A nanobody against a Sphingomonas DUF3617 family protein

The starting design was a 118-residue nanobody that sat against the strands of a DUF3617 family protein from Sphingomonas, leaning mostly on CDR2. Every structure and binding effect described here was computed, not measured.

Target sequence: MTGRVRYAFLGVALTAAAPATLLSQIAPGLWEFSGPRNAPVRRVCLREPEVLARVEHQRRNCTQSIVRNDSITAIVDYTCPGAGFGNSKITMLTPRSMRIETQGISGEAPFAYVVQARRIGPCPAH

Starting nanobody, numbered sequentially rather than by an antibody scheme: QVQLVETGGGLVQAGGSLRLSCATSGFTYESIVYGWYRQAPGKERELVASIFPFNGTFYADSVKGRFTISRDNAKNTISLEMNSLKPDDTAVYYCNIRWILGGGESNWGQGTQVTVSS

Co-folded model of the target and the binder:
């Protein structure tokens, strides 16, 4: 009596797409920045993701180095000749909301604070 | 009331070492940048070193690799260890705290003289 049925399950190779990096997930548009404490809420038309890291130096000509950029955390060092530099840690809370810890030198003064950044829609036409 | 008291200055020969200390009191701690500045005769006050609240330090290019800033939260002190001192390091050294809440507020100590002879 040799009627023992053996099943053979072929191993299914599950290929999952790698998670997108945090910086690649930042959508252009109108972003609202809340904080530091007692600061007015700010709205910025964001066209480039690296500008999110440059909270203190948003309107400067800067260069940057990406220290880390995984799916939920980015760490960016940036330098703005004549205006200072910063280090920003961006934590993705949702695809449209980030917590940003930023510190560095602005002009000749140090800075350090936390802001929340949230995409609230498309940039205004004018 | 905020108080910052620097100690540890003095006269030292070139190549020598000093350790500056700053006792801090009279404030609550949130998002504070700690710093050492210096002012040489005839020059503007310049930032020498900082400790940032999010794990980081800054050193001016002129002191990088020779000076070390540190903080002891339990003792409420900020230190500046200065090695391989040069005559160009001669200045009054100031301890500083700055907390950035909308406009930035800085507090300064009285300063301690460091003199490096050749």
């Amino acid at each position: 009596m040799t009627g023992r049925v053996r099943y053979a399950f072929l191993g299914v190779a599950l290929t999952a797409a790698a998670p997108a990096t945090l910086l690649s997930q930042i959508a252009p548009g109108l972003w609202e920045f809340s904080g530091p404490r007692n600061a007015p809420v700010r709205r910025v038309c964001l066209r480039e993701p690296e500008v999110l890291a440059r909270v203190e130096h948003q309107r400067r000509n800067c260069t940057q180095s990406i220290v880390r950029n995984d799916s939920i955390t980015a760490i960016v060092d940036y330098t703005c000749p004549g205006a200072g530099f910063g280090n920003s840690k961006i934590t993705m809370l949702t695809p449209r909301s980030m917590r940003i810890e930023t510190q560095g030198i602005s002009g000749e003064a140090p800075f350090a604070y936390v802001v929340q950044a949230r995409r609230i829609g498309p940039c205004p036409a004018h | 009331q905020v108080q910052l008291v620097e100690t540890g200055g003095g006269l030292v020969q070139a190549g020598g070492s000093l350790r500056l200390s700053c006792a801090t009191s009279g404030f609550t701690y949130e998002s504070i940048v700690y710093g050492w500045y210096r002012q040489a005769p005839g020059k503007e006050r310049e930032l020498v070193a900082s400790i940032f609240p999010f794990n980081g330090t800054f050193y001016a290019d002129s002191v990088k690799g020779r000076f070390t800033i540190s903080r002891d939260n339990a003792k409420n002190t900020i230190s500046l260890e200065m090695n391989s001192l040069k005559p160009d390091d001669t200045a009054v050294y100031y301890c500083n705290i700055r907390w950035i809440l909308g406009g930035g507020e800085s507090n300064w100590g009285q300063g301690t003289q460091v003199t490096v002879s050749s």

The binder's F54 lay across target E101, T102, Q103, A112, Y113 and V114, with a backbone hydrogen bond to Q103. Around it, F52 covered target Q103 and G104, P53 met target A112, and F58 rested on target F85 and I105. V33 in CDR1 and R98 in CDR3 both reached target P110, while I100 touched target Y113. Framework E44 sat near a like charge, target E108.

The first variant combined S31R, V33I, F54H and G102F, and the bottom line was poorer predicted binding. It had no reliable pose from which to read new contacts. The smaller, more polar histidine may have filled the site of F54 less well, but the added bulk near target P110 and R37 could also have been responsible.

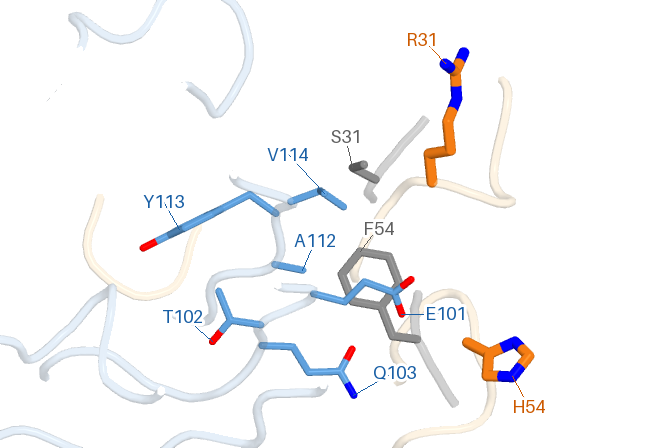
F54H and S31R overlaid on the earlier pose near target E101 to Q103 and A112 to V114, with old side chains gray, new ones orange and target residues blue. Each close-up shows one of several predicted models, with close polar atoms joined by dashes; only those that persist from model to model count as bonds in the text.

As long as F52V and F54L were included, the binder was predicted to underperform the incumbent, still the starting design. Two rings flanking target Q103 became smaller aliphatic groups, and the model could no longer place the binder with confidence. Hydrophobicity alone was apparently not enough for this pair.

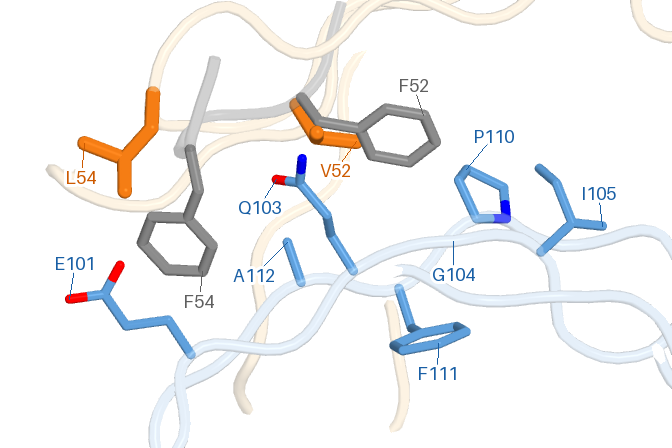
F54L and F52V on the earlier pose, near target Q103, G104 and A112.

Where I32S, F54N, G56K and L101T were made, predicted affinity slipped. No dependable complex emerged. Of the four original residues only F54 had made substantial contact, so its loss was a reasonable suspect in this setting, though it was not tested alone.

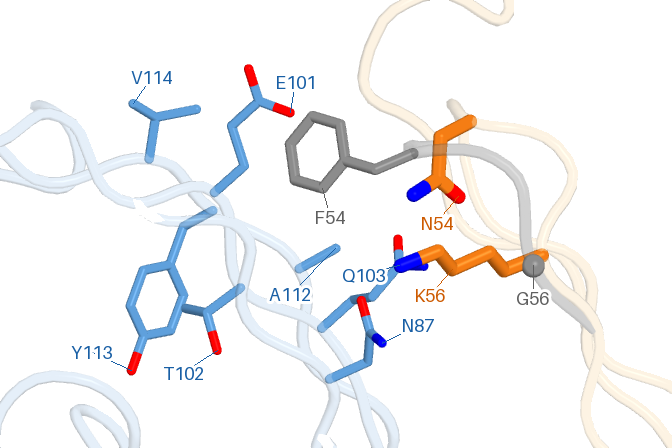
F54N and G56K on the earlier pose, near target N87, Q103 and Y113.

The verdict on F52M with F54G was weaker computed binding. The docking became uncertain, perhaps because a flexible methionine and a glycine could not replace the surface that two rings had presented around target Q103.

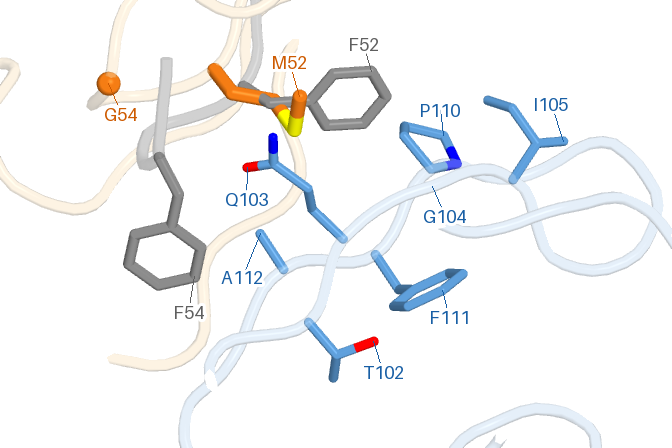
F54G and F52M on the earlier pose, near target Q103, G104 and A112.

With F52Y and G56Q in place, the binder was expected to trail the incumbent. It found no settled position. The new hydroxyl may have been awkward against target Q103 and G104, or the loop may have missed its glycine, which had made no stable contact itself.

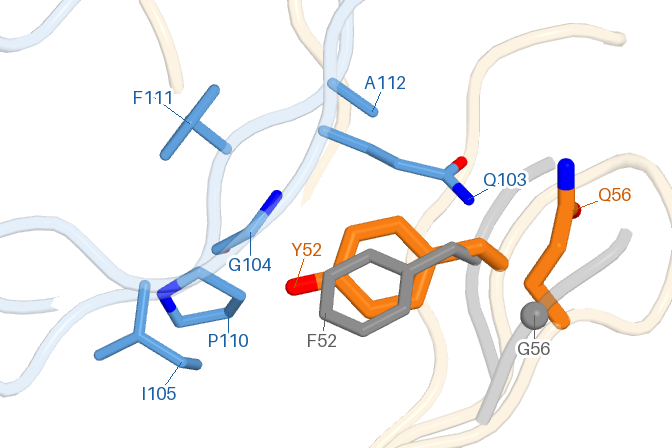
F52Y and G56Q on the earlier pose, near target Q103, G104 and I105.

When P53V and F54Y were introduced, modelled affinity fell. Both original residues had touched target A112, and their replacements could not be placed reliably. One edit freed the backbone while the other enlarged the ring, and their effects could not be separated.

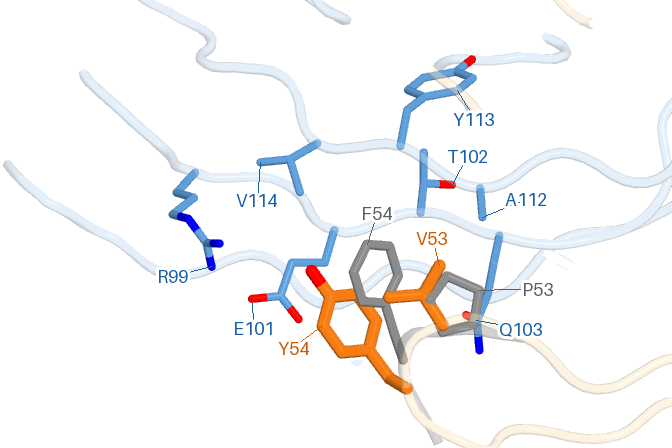
F54Y and P53V on the earlier pose, near target E101, Q103 and A112.

For G56N with I100L, the upshot was poorer predicted binding. I100 had leaned on target Y113, and leucine would present a differently branched surface there. Without a trustworthy pose, however, the contacts did not explain the loss.

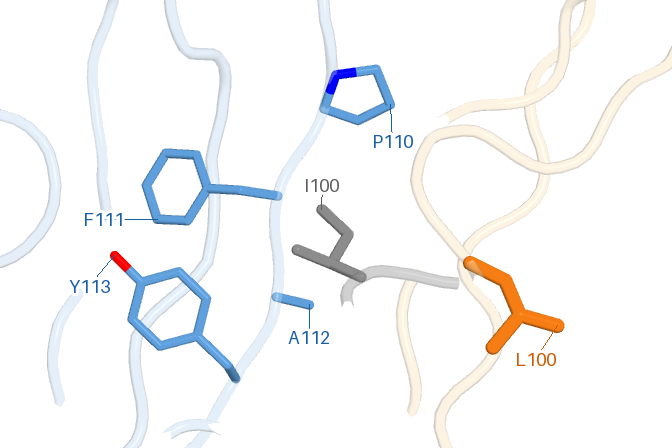
I100L on the earlier pose, near target P110 to Y113.

Carrying N55L alone, the binder was predicted to fall short of the incumbent. N55 had only grazed target Q103, yet replacing it left the binding geometry unresolved. Asparagine often supports tight turns, so its role may have been to shape CDR2.

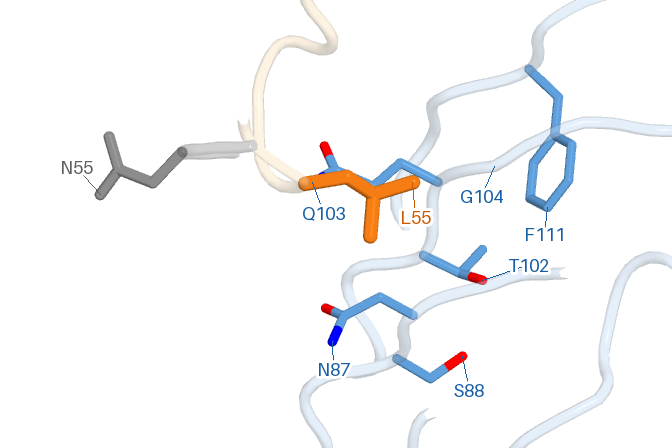
N55L on the earlier pose, near target N87, S88 and Q103.

Where F58Y was made, predicted affinity climbed, and this variant became the incumbent. The tyrosine rested on target F85 and I105 just as the phenylalanine had. An aromatic ring suits that hydrophobic patch, but no new contact accounted for the benefit of the hydroxyl.

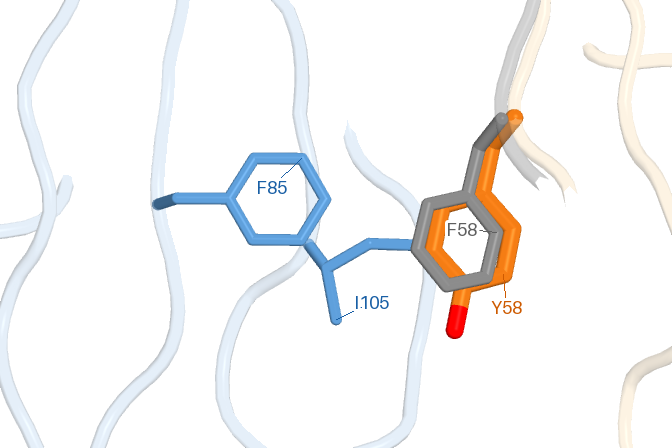
F58Y beside target F85 and I105.

The bottom line on G102E was essentially unchanged predicted binding, so it was not kept. The glycine had made no stable contact, and the glutamate merely brushed target N38, finding no positive partner. The binder's E44 was also back near target E108.

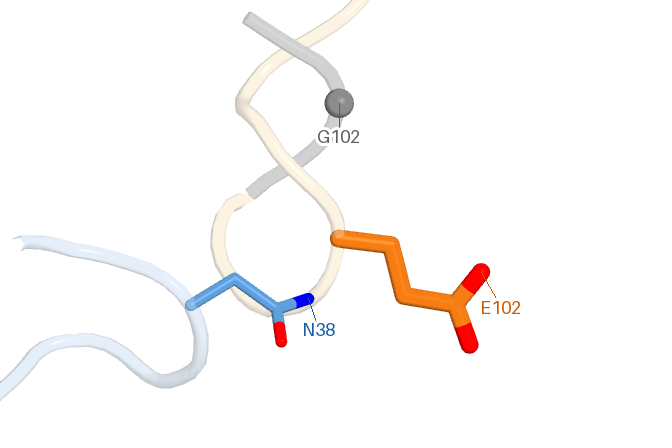
G102E beside target N38.

With P53S and L101T included, the binder was predicted to outbind the incumbent by a wide margin, and both edits were carried forward. Where proline had rested on target A112, S53 made two hydrogen bonds to target Q103, one involving backbone. Position 101 left target P36 and lightly touched target R99 and V114.

The whole pose shifted. V33 moved from target P110 to Q103, F52 gained target F85 and I105, and F54 lost its contact with target E101 and its backbone bond to Q103. Serine offers an amide hydrogen and a hydroxyl that proline lacks, which plausibly favored the new seating, although the threonine may have shared the credit.

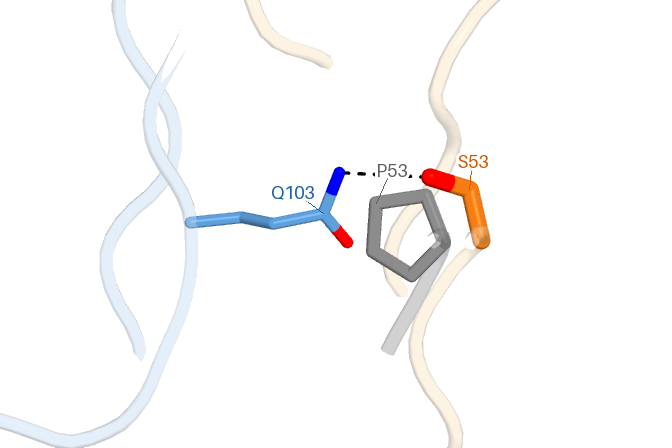
P53S beside target Q103, with the old binder laid onto the new pose.

Where F52T and Y58R were made, computed affinity dropped sharply. The two rings had jointly covered target F85 and I105, with F52 also spanning target Q103 and G104, and no convincing pose survived their removal. A small polar residue and a charged one were probably poor substitutes on this largely hydrophobic patch.

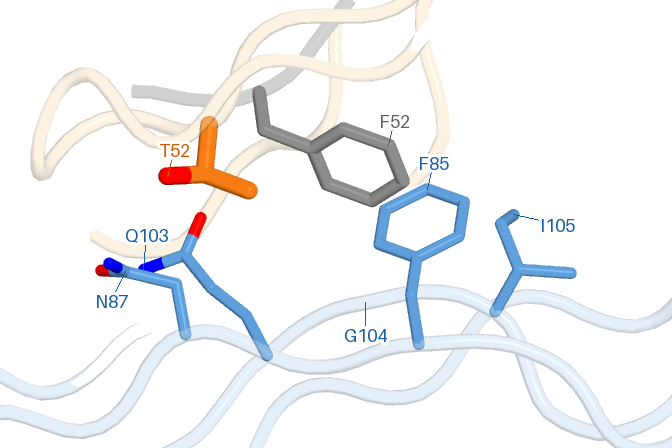
F52T near target F85, Q103, G104 and I105.

The result of G56R with G102E was improved predicted binding, making this the new incumbent. At a position that had lacked stable contacts, R56 lay against target F85 and hydrogen-bonded to target T79. G102 had only skimmed target R37, whereas E102 paired backbones with it, formed a salt bridge to target R99 and leaned on target V114. The binder's T101 also gained a main-chain bond to V114. The same glutamate had made no difference earlier, so either the shifted pose had brought a partner within its reach or the arginine supplied the gain.

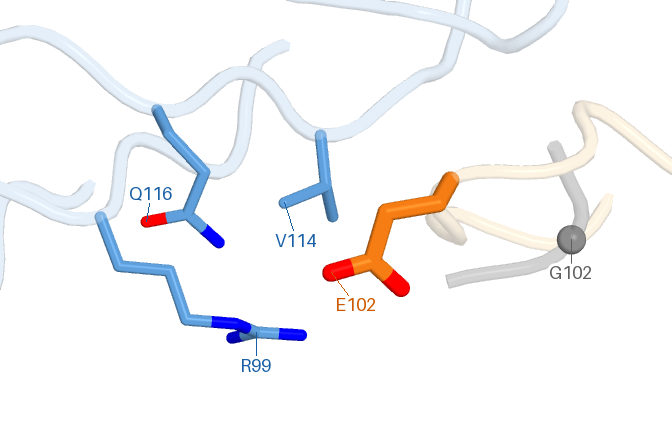
G102E near target R99, V114 and Q116, with the old binder laid onto the new pose.

As long as F54Y and R98N were included, the binder was expected to track the incumbent closely, and neither was retained. Y54 kept target N87 and Q103 but lost target F85, while N98, like the arginine, made only glancing contact with target P110 and A112. The bond from R56 to target T79 disappeared without evident cost, suggesting that it mattered little.

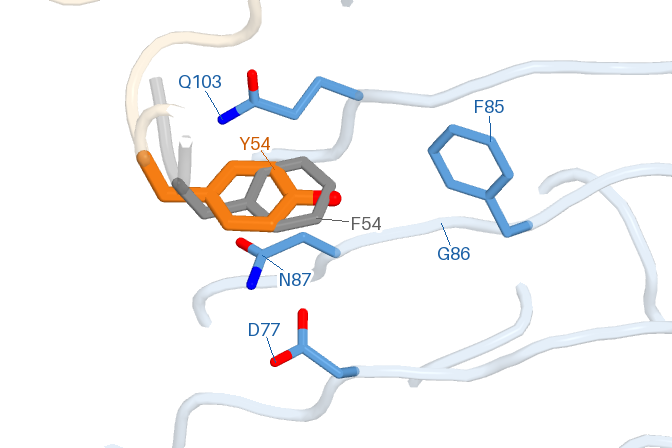
F54Y near target F85, N87 and Q103.

Where I100A and G104S were made, predicted affinity was preserved, and the incumbent stood. Alanine kept the contact with target Y113 but gave up target E101 and Q103. S104 turned a marginal contact with target A112 into a hydrogen bond to its backbone. Elsewhere, S31 gained a backbone bond to target Q103 and F54 reached target G86, so losses and gains may have cancelled.

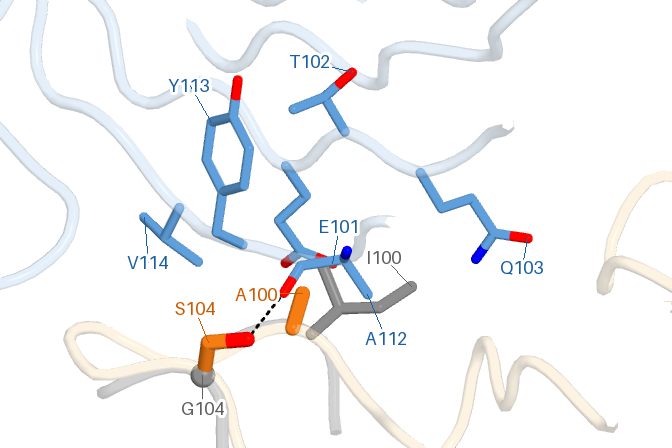
I100A and G104S near target E101, Q103, A112 and Y113.

Taken together, F54N, W99P, G103E and G104S came down to better predicted binding, and all four were kept. E103 lay along target R37 and formed a salt bridge where glycine had scarcely made contact. S104 settled against target P36, while P99, like the tryptophan, hardly met target A112. N54 traded the ring's packing for light contact with target D77, N87 and Q103, and R56 lost its bond to target T79. The new charge pair was a likely contributor, perhaps helped by proline stiffening CDR3, but no edit was isolated.

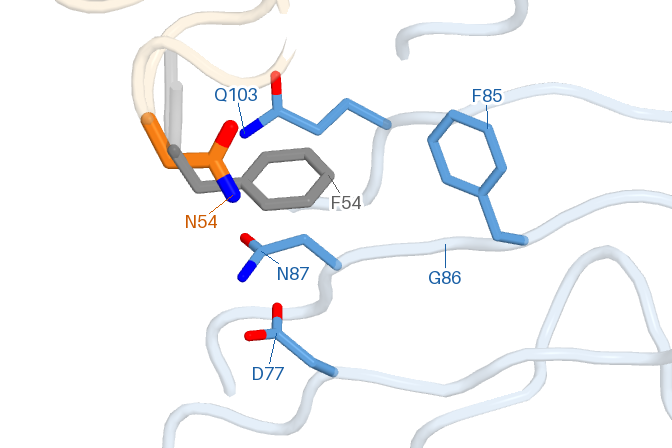
F54N near target D77, F85, N87 and Q103.

With S53A included, the binder was predicted to stay level with the incumbent, so serine remained. Alanine lost the side-chain hydrogen bond to target Q103 but kept the backbone one, implying that the backbone mattered more here than the hydroxyl.

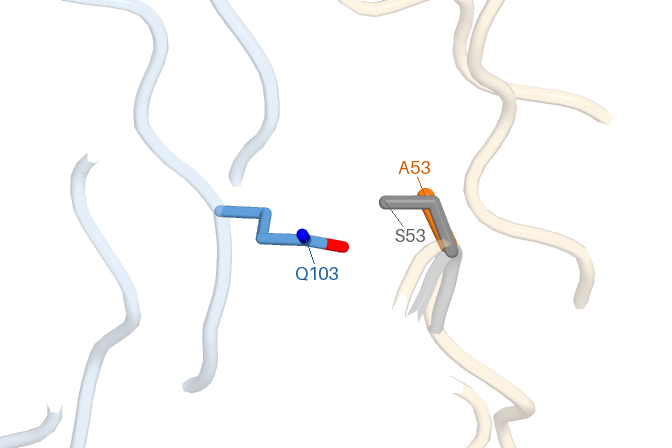
S53A beside target Q103.

The best design overall carried P53S, F54N, G56R, F58Y, W99P, L101T, G102E, G103E and G104S. It had a confidently modelled interface and was predicted to bind far better than the start.

Final sequence: QVQLVETGGGLVQAGGSLRLSCATSGFTYESIVYGWYRQAPGKERELVASIFSNNRTYYADSVKGRFTISRDNAKNTISLEMNSLKPDDTAVYYCNIRPITEESESNWGQGTQVTVSS

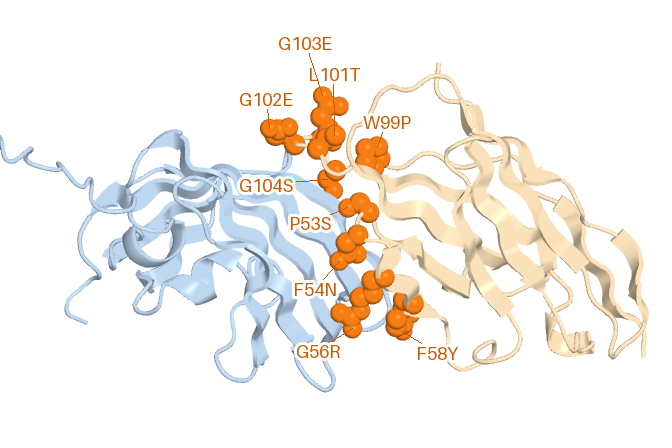
The final complex, with the target pale blue, the binder pale orange and side chains that differ from the start as orange spheres.

The predictions favored a binder that held this target in two places. On the strands, they favored aromatic rings at binder positions 52 and 58 over target F85 and I105, with a small residue at 53, serine or alanine, allowing a backbone bond to target Q103. In CDR3, they favored main-chain bonds from positions 101 and 102 to target V114 and R37, together with acidic side chains: binder E102 facing target R99, and binder E103 and E105 facing target R37.

The clearest thing to avoid was replacing both rings at 52 and 58 with polar or charged residues, and leucine at 55 was also unfavorable in the starting pose. Other preferences appeared to depend on the seating. Every variant that altered the binder's F54 fared worse in the original pose, yet after the shift that ring was dispensable, and positions 98 and 100 accepted smaller side chains in the combinations tried.